# Side-chain substitutions in a nanobody against a single-stranded DNA-binding protein

The target was the single-stranded DNA-binding protein from Bifidobacterium.

Target sequence: MSINEIKTTVFGFMGTQPARLGQPGTTPVCSFRLGSTPAYYDAAAGVWKRKSTTWLTVKAFRTLAVNALACLHKGDPVMVTGSLVTEEWTSDGQPHSSLVLVADGIGHDLARGQDTFTRIRSGTAPIDEGAAGADPWTTPLTSSPSETAPASSVPSAAERTPVGTSNAG

Starting nanobody, numbered sequentially rather than by an antibody scheme: EVQLVESGGGLVQPGGSLRLSCAASGFNMYFSLISWVRQAPGKGLEWVATILEYLNEIDYVDSVKGRFTISRDNAKKSLYLQMNSLRAEDTAVYYCAKDNTFEPGKFSRGQGTLVTVSS

Predicted structure:
Amino acid sequence: MSINEIKTTVFGFMGTQPARLGQPGTTPVCSFRLGSTPAYYDAAAGVWKRKSTTWLTVKAFRTLAVNALACLHKGDPVMVTGSLVTEEWTSDGQPHSSLVLVADGIGHDLARGQDTFTRIRSGTAPIDEGAAGADPWTTPLTSSPSETAPASSVPSAAERTPVGTSNAG
Amino acid sequence: EVQLVESGGGLVQPGGSLRLSCAASGFNMYFSLISWVRQAPGKGLEWVATILEYLNEIDYVDSVKGRFTISRDNAKKSLYLQMNSLRAEDTAVYYCAKDNTFEPGKFSRGQGTLVTVSS
């Protein structure tokens, strides 16, 4: 159970390619830079004006990390929802900190372009469509991180047990 | 500075046990990927075990599953590797390593602690 979480959604663009953290065979983790530049329309001047860009590091885990590594690229317009946390460290005798957005979800921002979706099949049981009209994207994901081993770079869902990613915590 | 200081290595007979410690400072461990890696004489680095507290995820290389246990003590900012049923092939310098969220591909580690398994 967590308290005082800062939940947010950030619209912006990929500042870097997503990069894998950790060793092959461990839980998939990736990081990338996210830039968000607010803008507003100045009706008196008849033009759009931009504010300073806010930069965040995004971390994604498990299946989200695998899919982000496969399909997101530097420059892509994205929306990221998740929890803001502070990572702190000391370097050259000086304290540093940076805001990190721990992602719950990532998507391309369709206000800025189009995308082609490819469904990633898992080893889970077929979705029962005869009862409550289950949303196929609310099926839980339990993919094993071992499927990220260097000899096999494809995502594996052979041991996946459905766990809905759309469930509100 | 990000610092990781390994300790607890030594000489042990096959079948014996050791507990390694890693004192960590200068970063927030909760969101960090922290691993034990080892380097046998004349070999490259091998990954052994990883803990990610945020997700309660622990992973082991197959050769140590069932024999090694990674754990942590938040109050002491320490990570541990309990090594049981030690074998000669476990002889190595063991390092505690932290992945760098902001510079992927880089990691921090300490000087290591030597584990020697021999009769």

Every structure and every effect on binding described here was predicted by computation, not measured.

## CDR2 and CDR3 against the target's loops

The first candidate had isoleucine in place of Thr50, a CDR2 residue that rested against the target's Thr26. The binder bearing isoleucine was predicted to engage the target less tightly than the starting nanobody, which remained the working design. Ile50 reached both Thr26 and Thr27 of the target, but the binder shifted. Its Asp99 gained a salt bridge with target Lys59, while its Leu33 left target Leu21, among other changes. The larger side chain may have fitted only by displacing the binder.

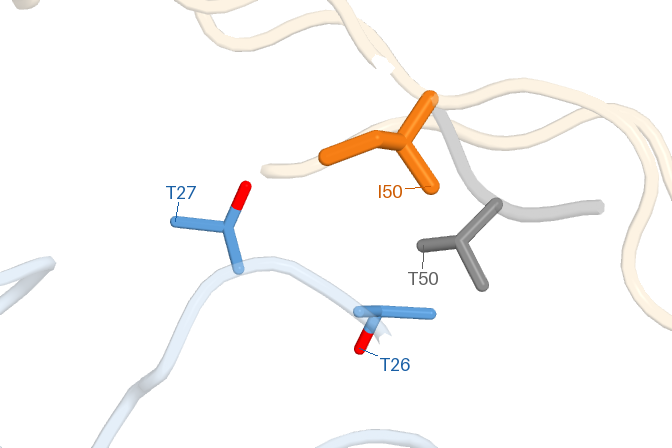
Isoleucine (orange) in place of Thr50 (gray), with target Thr26 and Thr27 in blue. Only one of the repeated predictions is pictured each time, with dashes for its possible hydrogen bonds; a bond that most other predictions lack is treated as absent in the text.

Next came asparagine in place of Pro104, in CDR3, whose ring lay against Ala19 and Leu21 in a target loop. The predicted outcome was a large loss of affinity. No reliable pose emerged, so the new contacts were unknown, but a polar amide was probably a poor partner for these nonpolar residues.

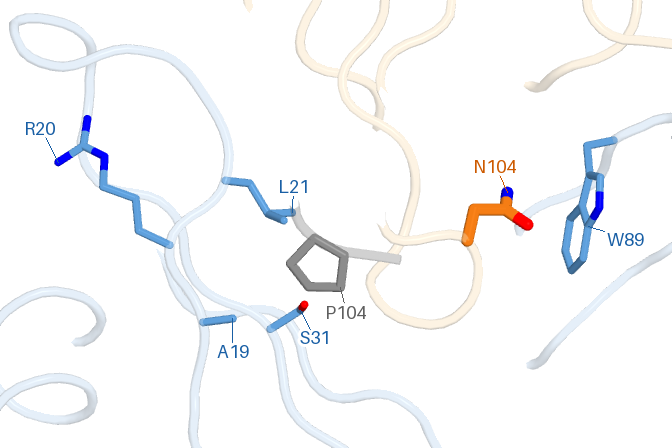
Asparagine in place of Pro104, laid onto the earlier design's pose, near target Ala19, Arg20, Leu21, Ser31 and Trp89.

Isoleucine in place of Pro104 offered the same two target residues a branched, nonpolar side chain. With this substitution, the modelled complex appeared far less stable than that of the working design. The binder could not be placed with confidence, which suggested that hydrophobicity alone was not enough here.

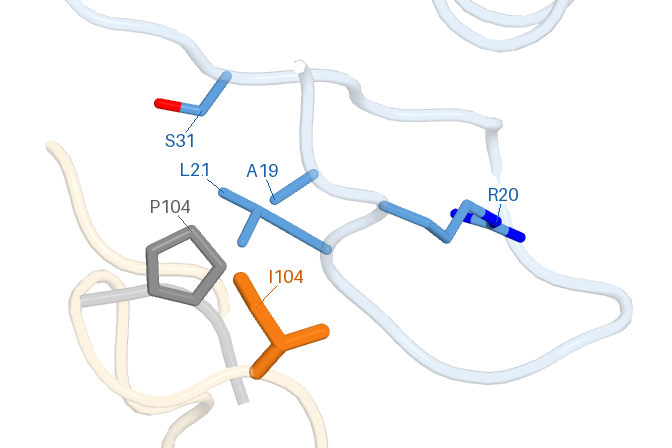
Isoleucine in place of Pro104, with target Ala19, Arg20, Leu21 and Ser31.

Phenylalanine in place of Pro104 brought an aromatic ring to that same contact. Predicted binding was much weaker, and the pose was again uncertain. Since polar, aliphatic and aromatic replacements all fared badly, proline's compact ring and its restraint of the backbone were probably what mattered. Pro104 stayed.

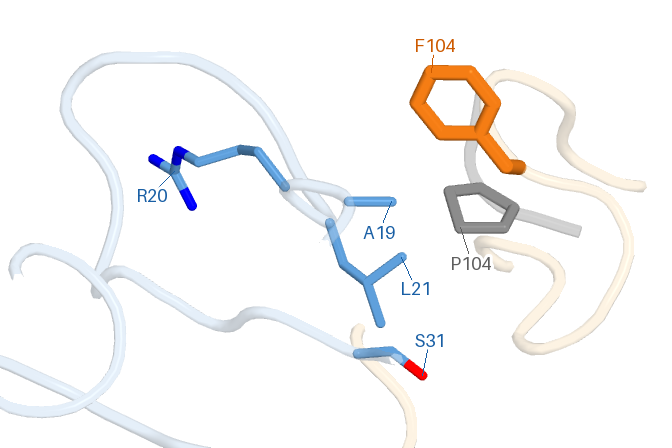
Phenylalanine in place of Pro104, with target Ala19, Arg20, Leu21 and Ser31.

Another candidate carried tryptophan in place of Glu57. This CDR2 glutamate touched and hydrogen-bonded to the target's Thr27 and formed a salt bridge with its Arg62. The binder bearing tryptophan was expected to hold the target far less tightly than the working design did. It had no dependable pose, and the likely causes were the lost charge pair and the bulk of the indole ring.

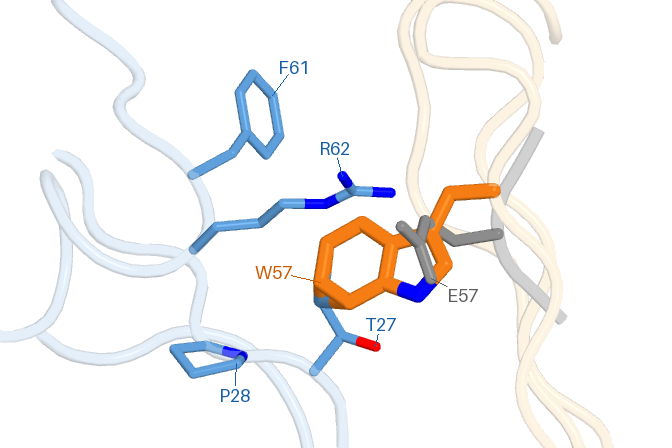
Tryptophan in place of Glu57, with target Thr27, Pro28, Phe61 and Arg62.

## The target's strands and the adjoining Arg62

In CDR1, aspartate was tried in place of Phe31. The ring sat on the target's Val85 and Val102, and the backbone hydrogen-bonded to target Lys59. For aspartate, the prediction was a steep drop in affinity. The complex was too uncertain to inspect, but a carboxylate is costly to remove from water, and two valines presumably offered nothing in return.

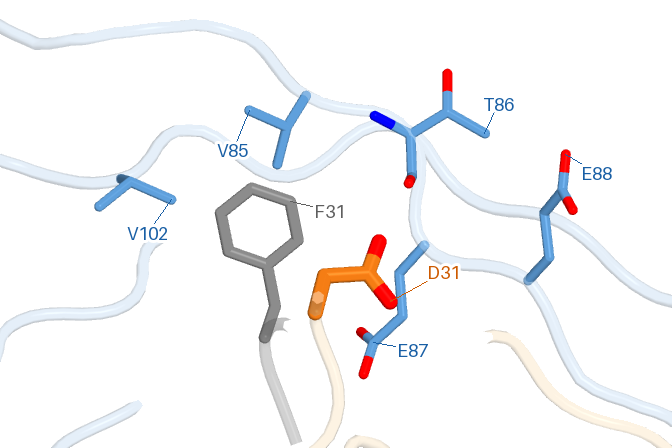
Aspartate in place of Phe31, with target Val85, Thr86, Glu87, Glu88 and Val102.

Serine in place of Thr101 removed a single methyl group from CDR3. The threonine packed against and hydrogen-bonded to target Lys59 and Glu87, while its backbone bonded to target Ser31. Carrying serine, the computed complex looked much less stable, and no trustworthy pose was found. Serine keeps the hydroxyl, so threonine's methyl may have been needed to fill space and hold that hydroxyl in position.

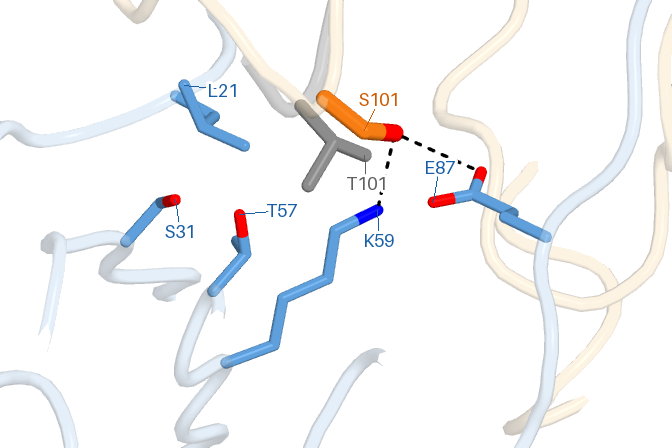
Serine in place of Thr101, with target Leu21, Ser31, Thr57, Lys59 and Glu87.

The next substitution was phenylalanine in place of Leu55, a CDR2 residue that leaned on target Phe61 and Arg62 and made a backbone hydrogen bond to the arginine. Binding was predicted to be weaker. The binder's placement was unresolved, though a rigid ring may have been too large for a space that suited leucine. The working design was still the starting nanobody.

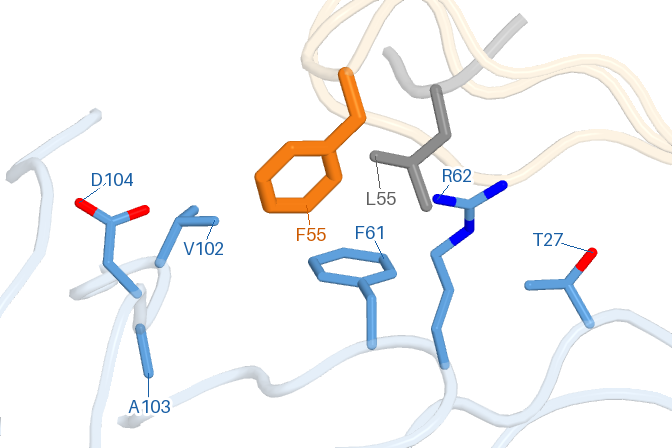
Phenylalanine in place of Leu55, with target residues including Thr27, Phe61, Arg62 and Val102.

Aspartate in place of Glu57 shortened the acidic side chain that met target Thr27 and Arg62. The binder bearing aspartate was predicted to engage the target more tightly, and it became the working design. Asp57 kept the same packing, hydrogen bond and salt bridge, so the contacts alone did not explain the gain. With one less rotatable bond, it may have given up less freedom to make them.

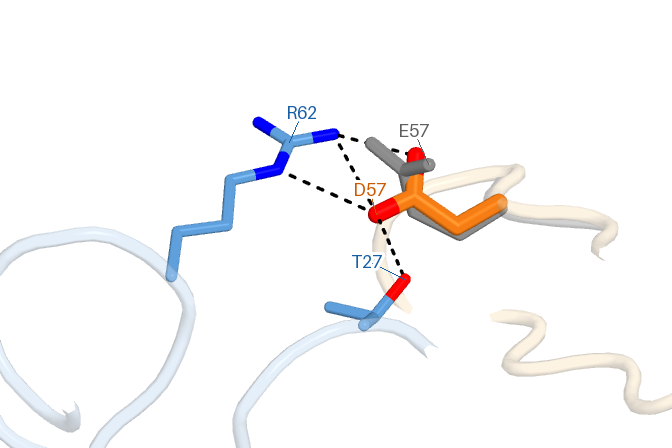
Aspartate in place of Glu57, with target Thr27 and Arg62.

On that background came glutamate in place of Thr101, the residue bonded to target Ser31, Lys59 and Glu87. The computed outcome was a loss of affinity, and threonine was retained. Glu101 kept the backbone bond, touched target Leu21 and formed a salt bridge with target Lys59, but it also lay near the negative charge of target Glu87. The binder moved, and its Phe102 lost contact with target Thr57. Together with the serine result, this suggested that the site favored a small, branched, neutral residue able to bond to both charges.

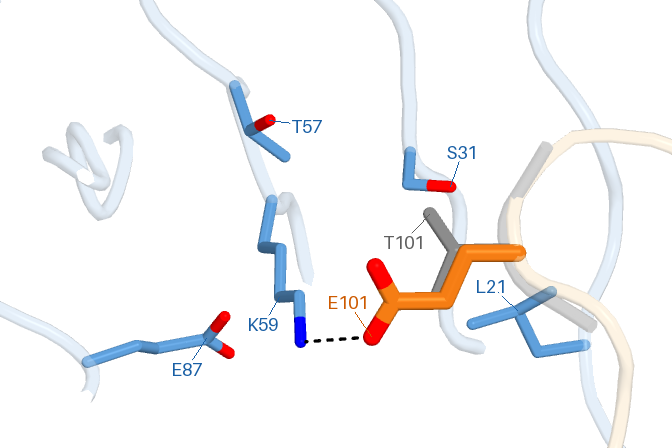
Glutamate in place of Thr101, with the old binder laid onto the new pose, near target Leu21, Ser31, Thr57, Lys59 and Glu87.

## The CDR1 and CDR2 contacts

Tyrosine in place of Phe27 added a hydroxyl to a CDR1 ring that only grazed the target's Glu88. Carrying tyrosine, the modelled complex appeared more stable, and the substitution joined Asp57 in the working design. Tyr27 now packed against that glutamate. The binder's Glu1 and Gly26 lost backbone hydrogen bonds to target Thr90, but Glu1 also no longer sat near the like charge of target Asp92. Closer packing and reduced repulsion may have outweighed the lost bonds.

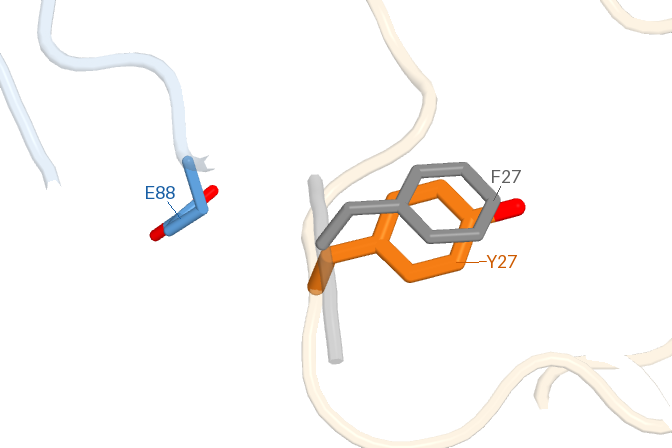
Tyrosine in place of Phe27, with target Glu88.

Leucine in place of Asp57 put a similarly shaped, uncharged side chain where the carboxylate had bonded to target Thr27 and Arg62. Predicted binding was far weaker, and aspartate stayed. No pose could be assigned with confidence. Leucine's side chain can form neither a hydrogen bond nor a salt bridge, so the result pointed to the acidic group itself and implied that bulk had not been tryptophan's only problem.

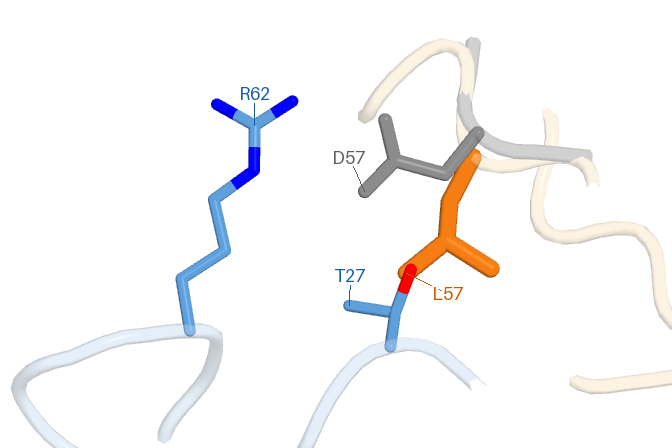
Leucine in place of Asp57, laid onto the earlier design's pose, with target Thr27 and Arg62.

The following candidate had asparagine in place of Ser32, a CDR1 residue in only marginal contact with target Lys59 and Glu87. This binder was expected to grip the target more tightly than the working design, and Asn32 was carried forward. It formed a hydrogen bond to target Glu87, probably because the longer side chain spanned a gap that serine could not.

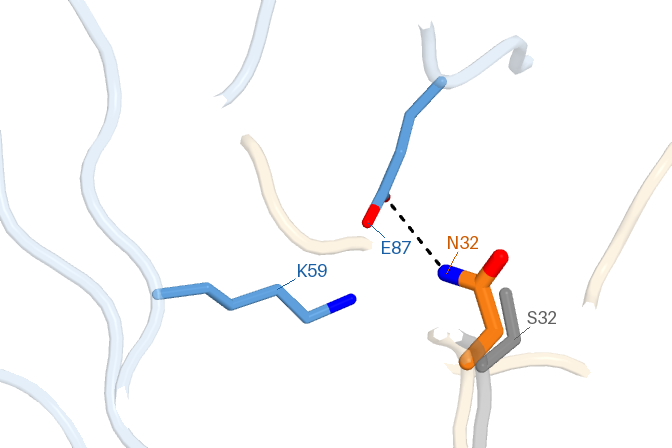
Asparagine in place of Ser32, with target Lys59 and Glu87.

One position away, tyrosine was tried in place of Phe31. By this stage the ring touched target Phe61 as well as Val85 and Val102, and the backbone still bonded to target Lys59. The predicted outcome was a gain of affinity, so Tyr31 entered the working design. Its contacts were unchanged and gave no clear reason. Unlike aspartate, tyrosine preserved the aromatic packing, and its hydroxyl may have suited the polar surroundings of the patch.

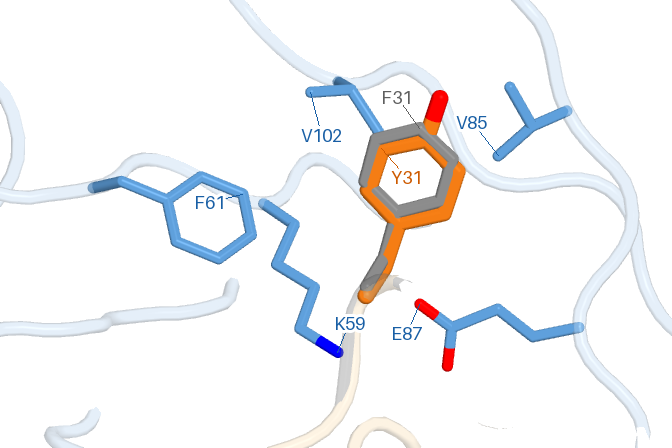
Tyrosine in place of Phe31, with target Lys59, Phe61, Val85, Glu87 and Val102.

Arginine in place of Asp57 reversed the charge of the residue paired with target Thr27 and Arg62. With arginine, the computed complex appeared less stable, and the working design kept aspartate. Arg57 made none of the old contacts and sat near the positive charge of target Arg62, to which the binder's Leu55 also lost its backbone bond. Every non-acidic residue tried here had fared worse, consistent with a need for the salt bridge, although the contacts did not explain why arginine cost less than leucine.

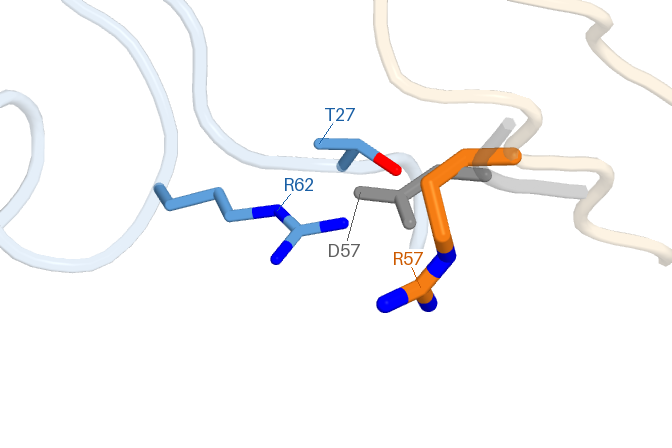
Arginine in place of Asp57, with target Thr27 and Arg62.

## Aromatic residues over the target's strands

In CDR3, arginine was put in place of Phe102, whose ring lay among the target's Thr57, Glu87, Trp89, Ser98 and Val100. Binding was modelled as weaker, and the substitution was not kept. Arg102 left all of those partners and lay against target Arg33, a like charge. A flexible, charged side chain apparently could not stand in for the ring on this partly hydrophobic surface.

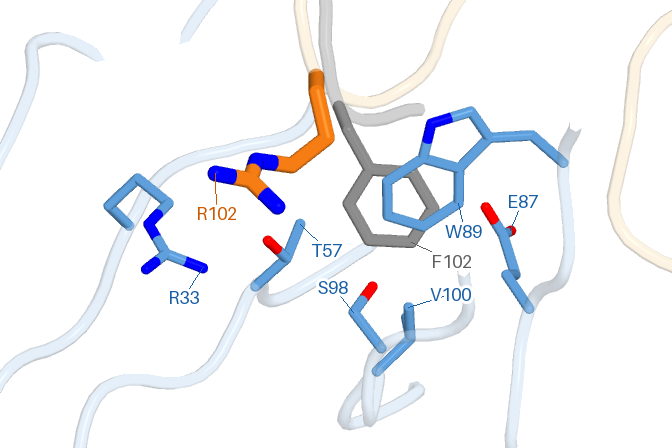
Arginine in place of Phe102, with target Arg33, Thr57, Glu87, Trp89, Ser98 and Val100.

Histidine in place of Tyr54 changed a CDR2 ring that covered target Phe61 and Val102. The binder bearing histidine was predicted to engage the target less tightly than the working design, so tyrosine remained. His54 still touched the phenylalanine but no longer reached the valine. The smaller, more polar ring probably buried less of the hydrophobic patch.

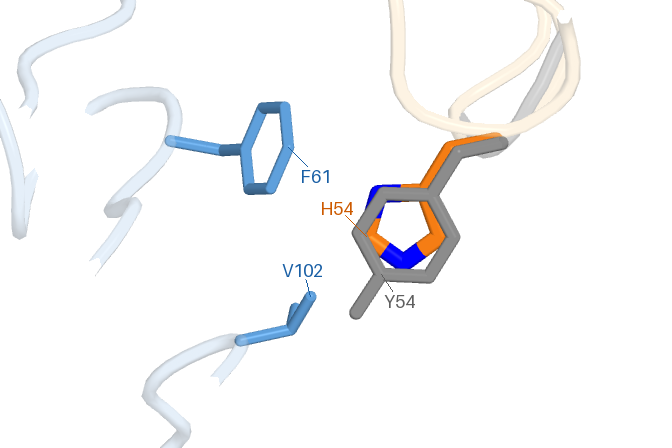
Histidine in place of Tyr54, with target Phe61 and Val102.

## The whole interface

The best design overall carried tyrosine in place of Phe27, tyrosine in place of Phe31, asparagine in place of Ser32 and aspartate in place of Glu57. It was predicted to bind far better than the starting nanobody, and its interface was modelled with confidence.

Final sequence: EVQLVESGGGLVQPGGSLRLSCAASGYNMYYNLISWVRQAPGKGLEWVATILEYLNDIDYVDSVKGRFTISRDNAKKSLYLQMNSLRAEDTAVYYCAKDNTFEPGKFSRGQGTLVTVSS

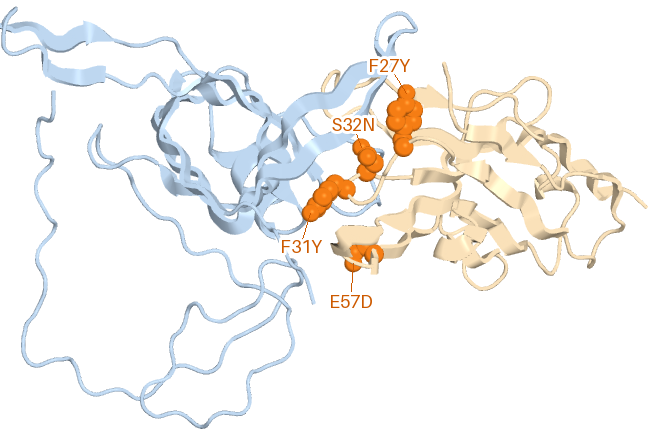
The whole final complex, with the target in pale blue, the binder in pale orange and the side chains that differ from the start as orange spheres.

Over the target's strands, the predictions favored aromatic side chains. The binder's Tyr31 and Tyr54 together covered target Phe61, Val85 and Val102, its Phe102 sat against target Trp89 and Val100, and its Tyr27 lay on target Glu88, with a hydrogen bond to target Thr90 in the final model.

Near the target's charges, they favored a short acid at binder position 57, facing target Arg62, and threonine at position 101, between target Lys59 and Glu87. Asparagine was preferred to serine at position 32, although its hydrogen bond was not among the final model's main contacts.

Along the target's loops, they favored keeping the binder's Pro104, Thr50 and Leu55. Its Leu33, Trp47, Leu52 and Asp59 also contacted these loops but were never varied.

The predictions argued against charged replacements for the rings at binder positions 31 and 102, a smaller ring at 54, extra bulk at 50 and 55, loss of the acid at 57, and giving up Thr101 or Pro104. The substitutions they favored were modest ones that kept a residue's chemical character while adjusting its reach.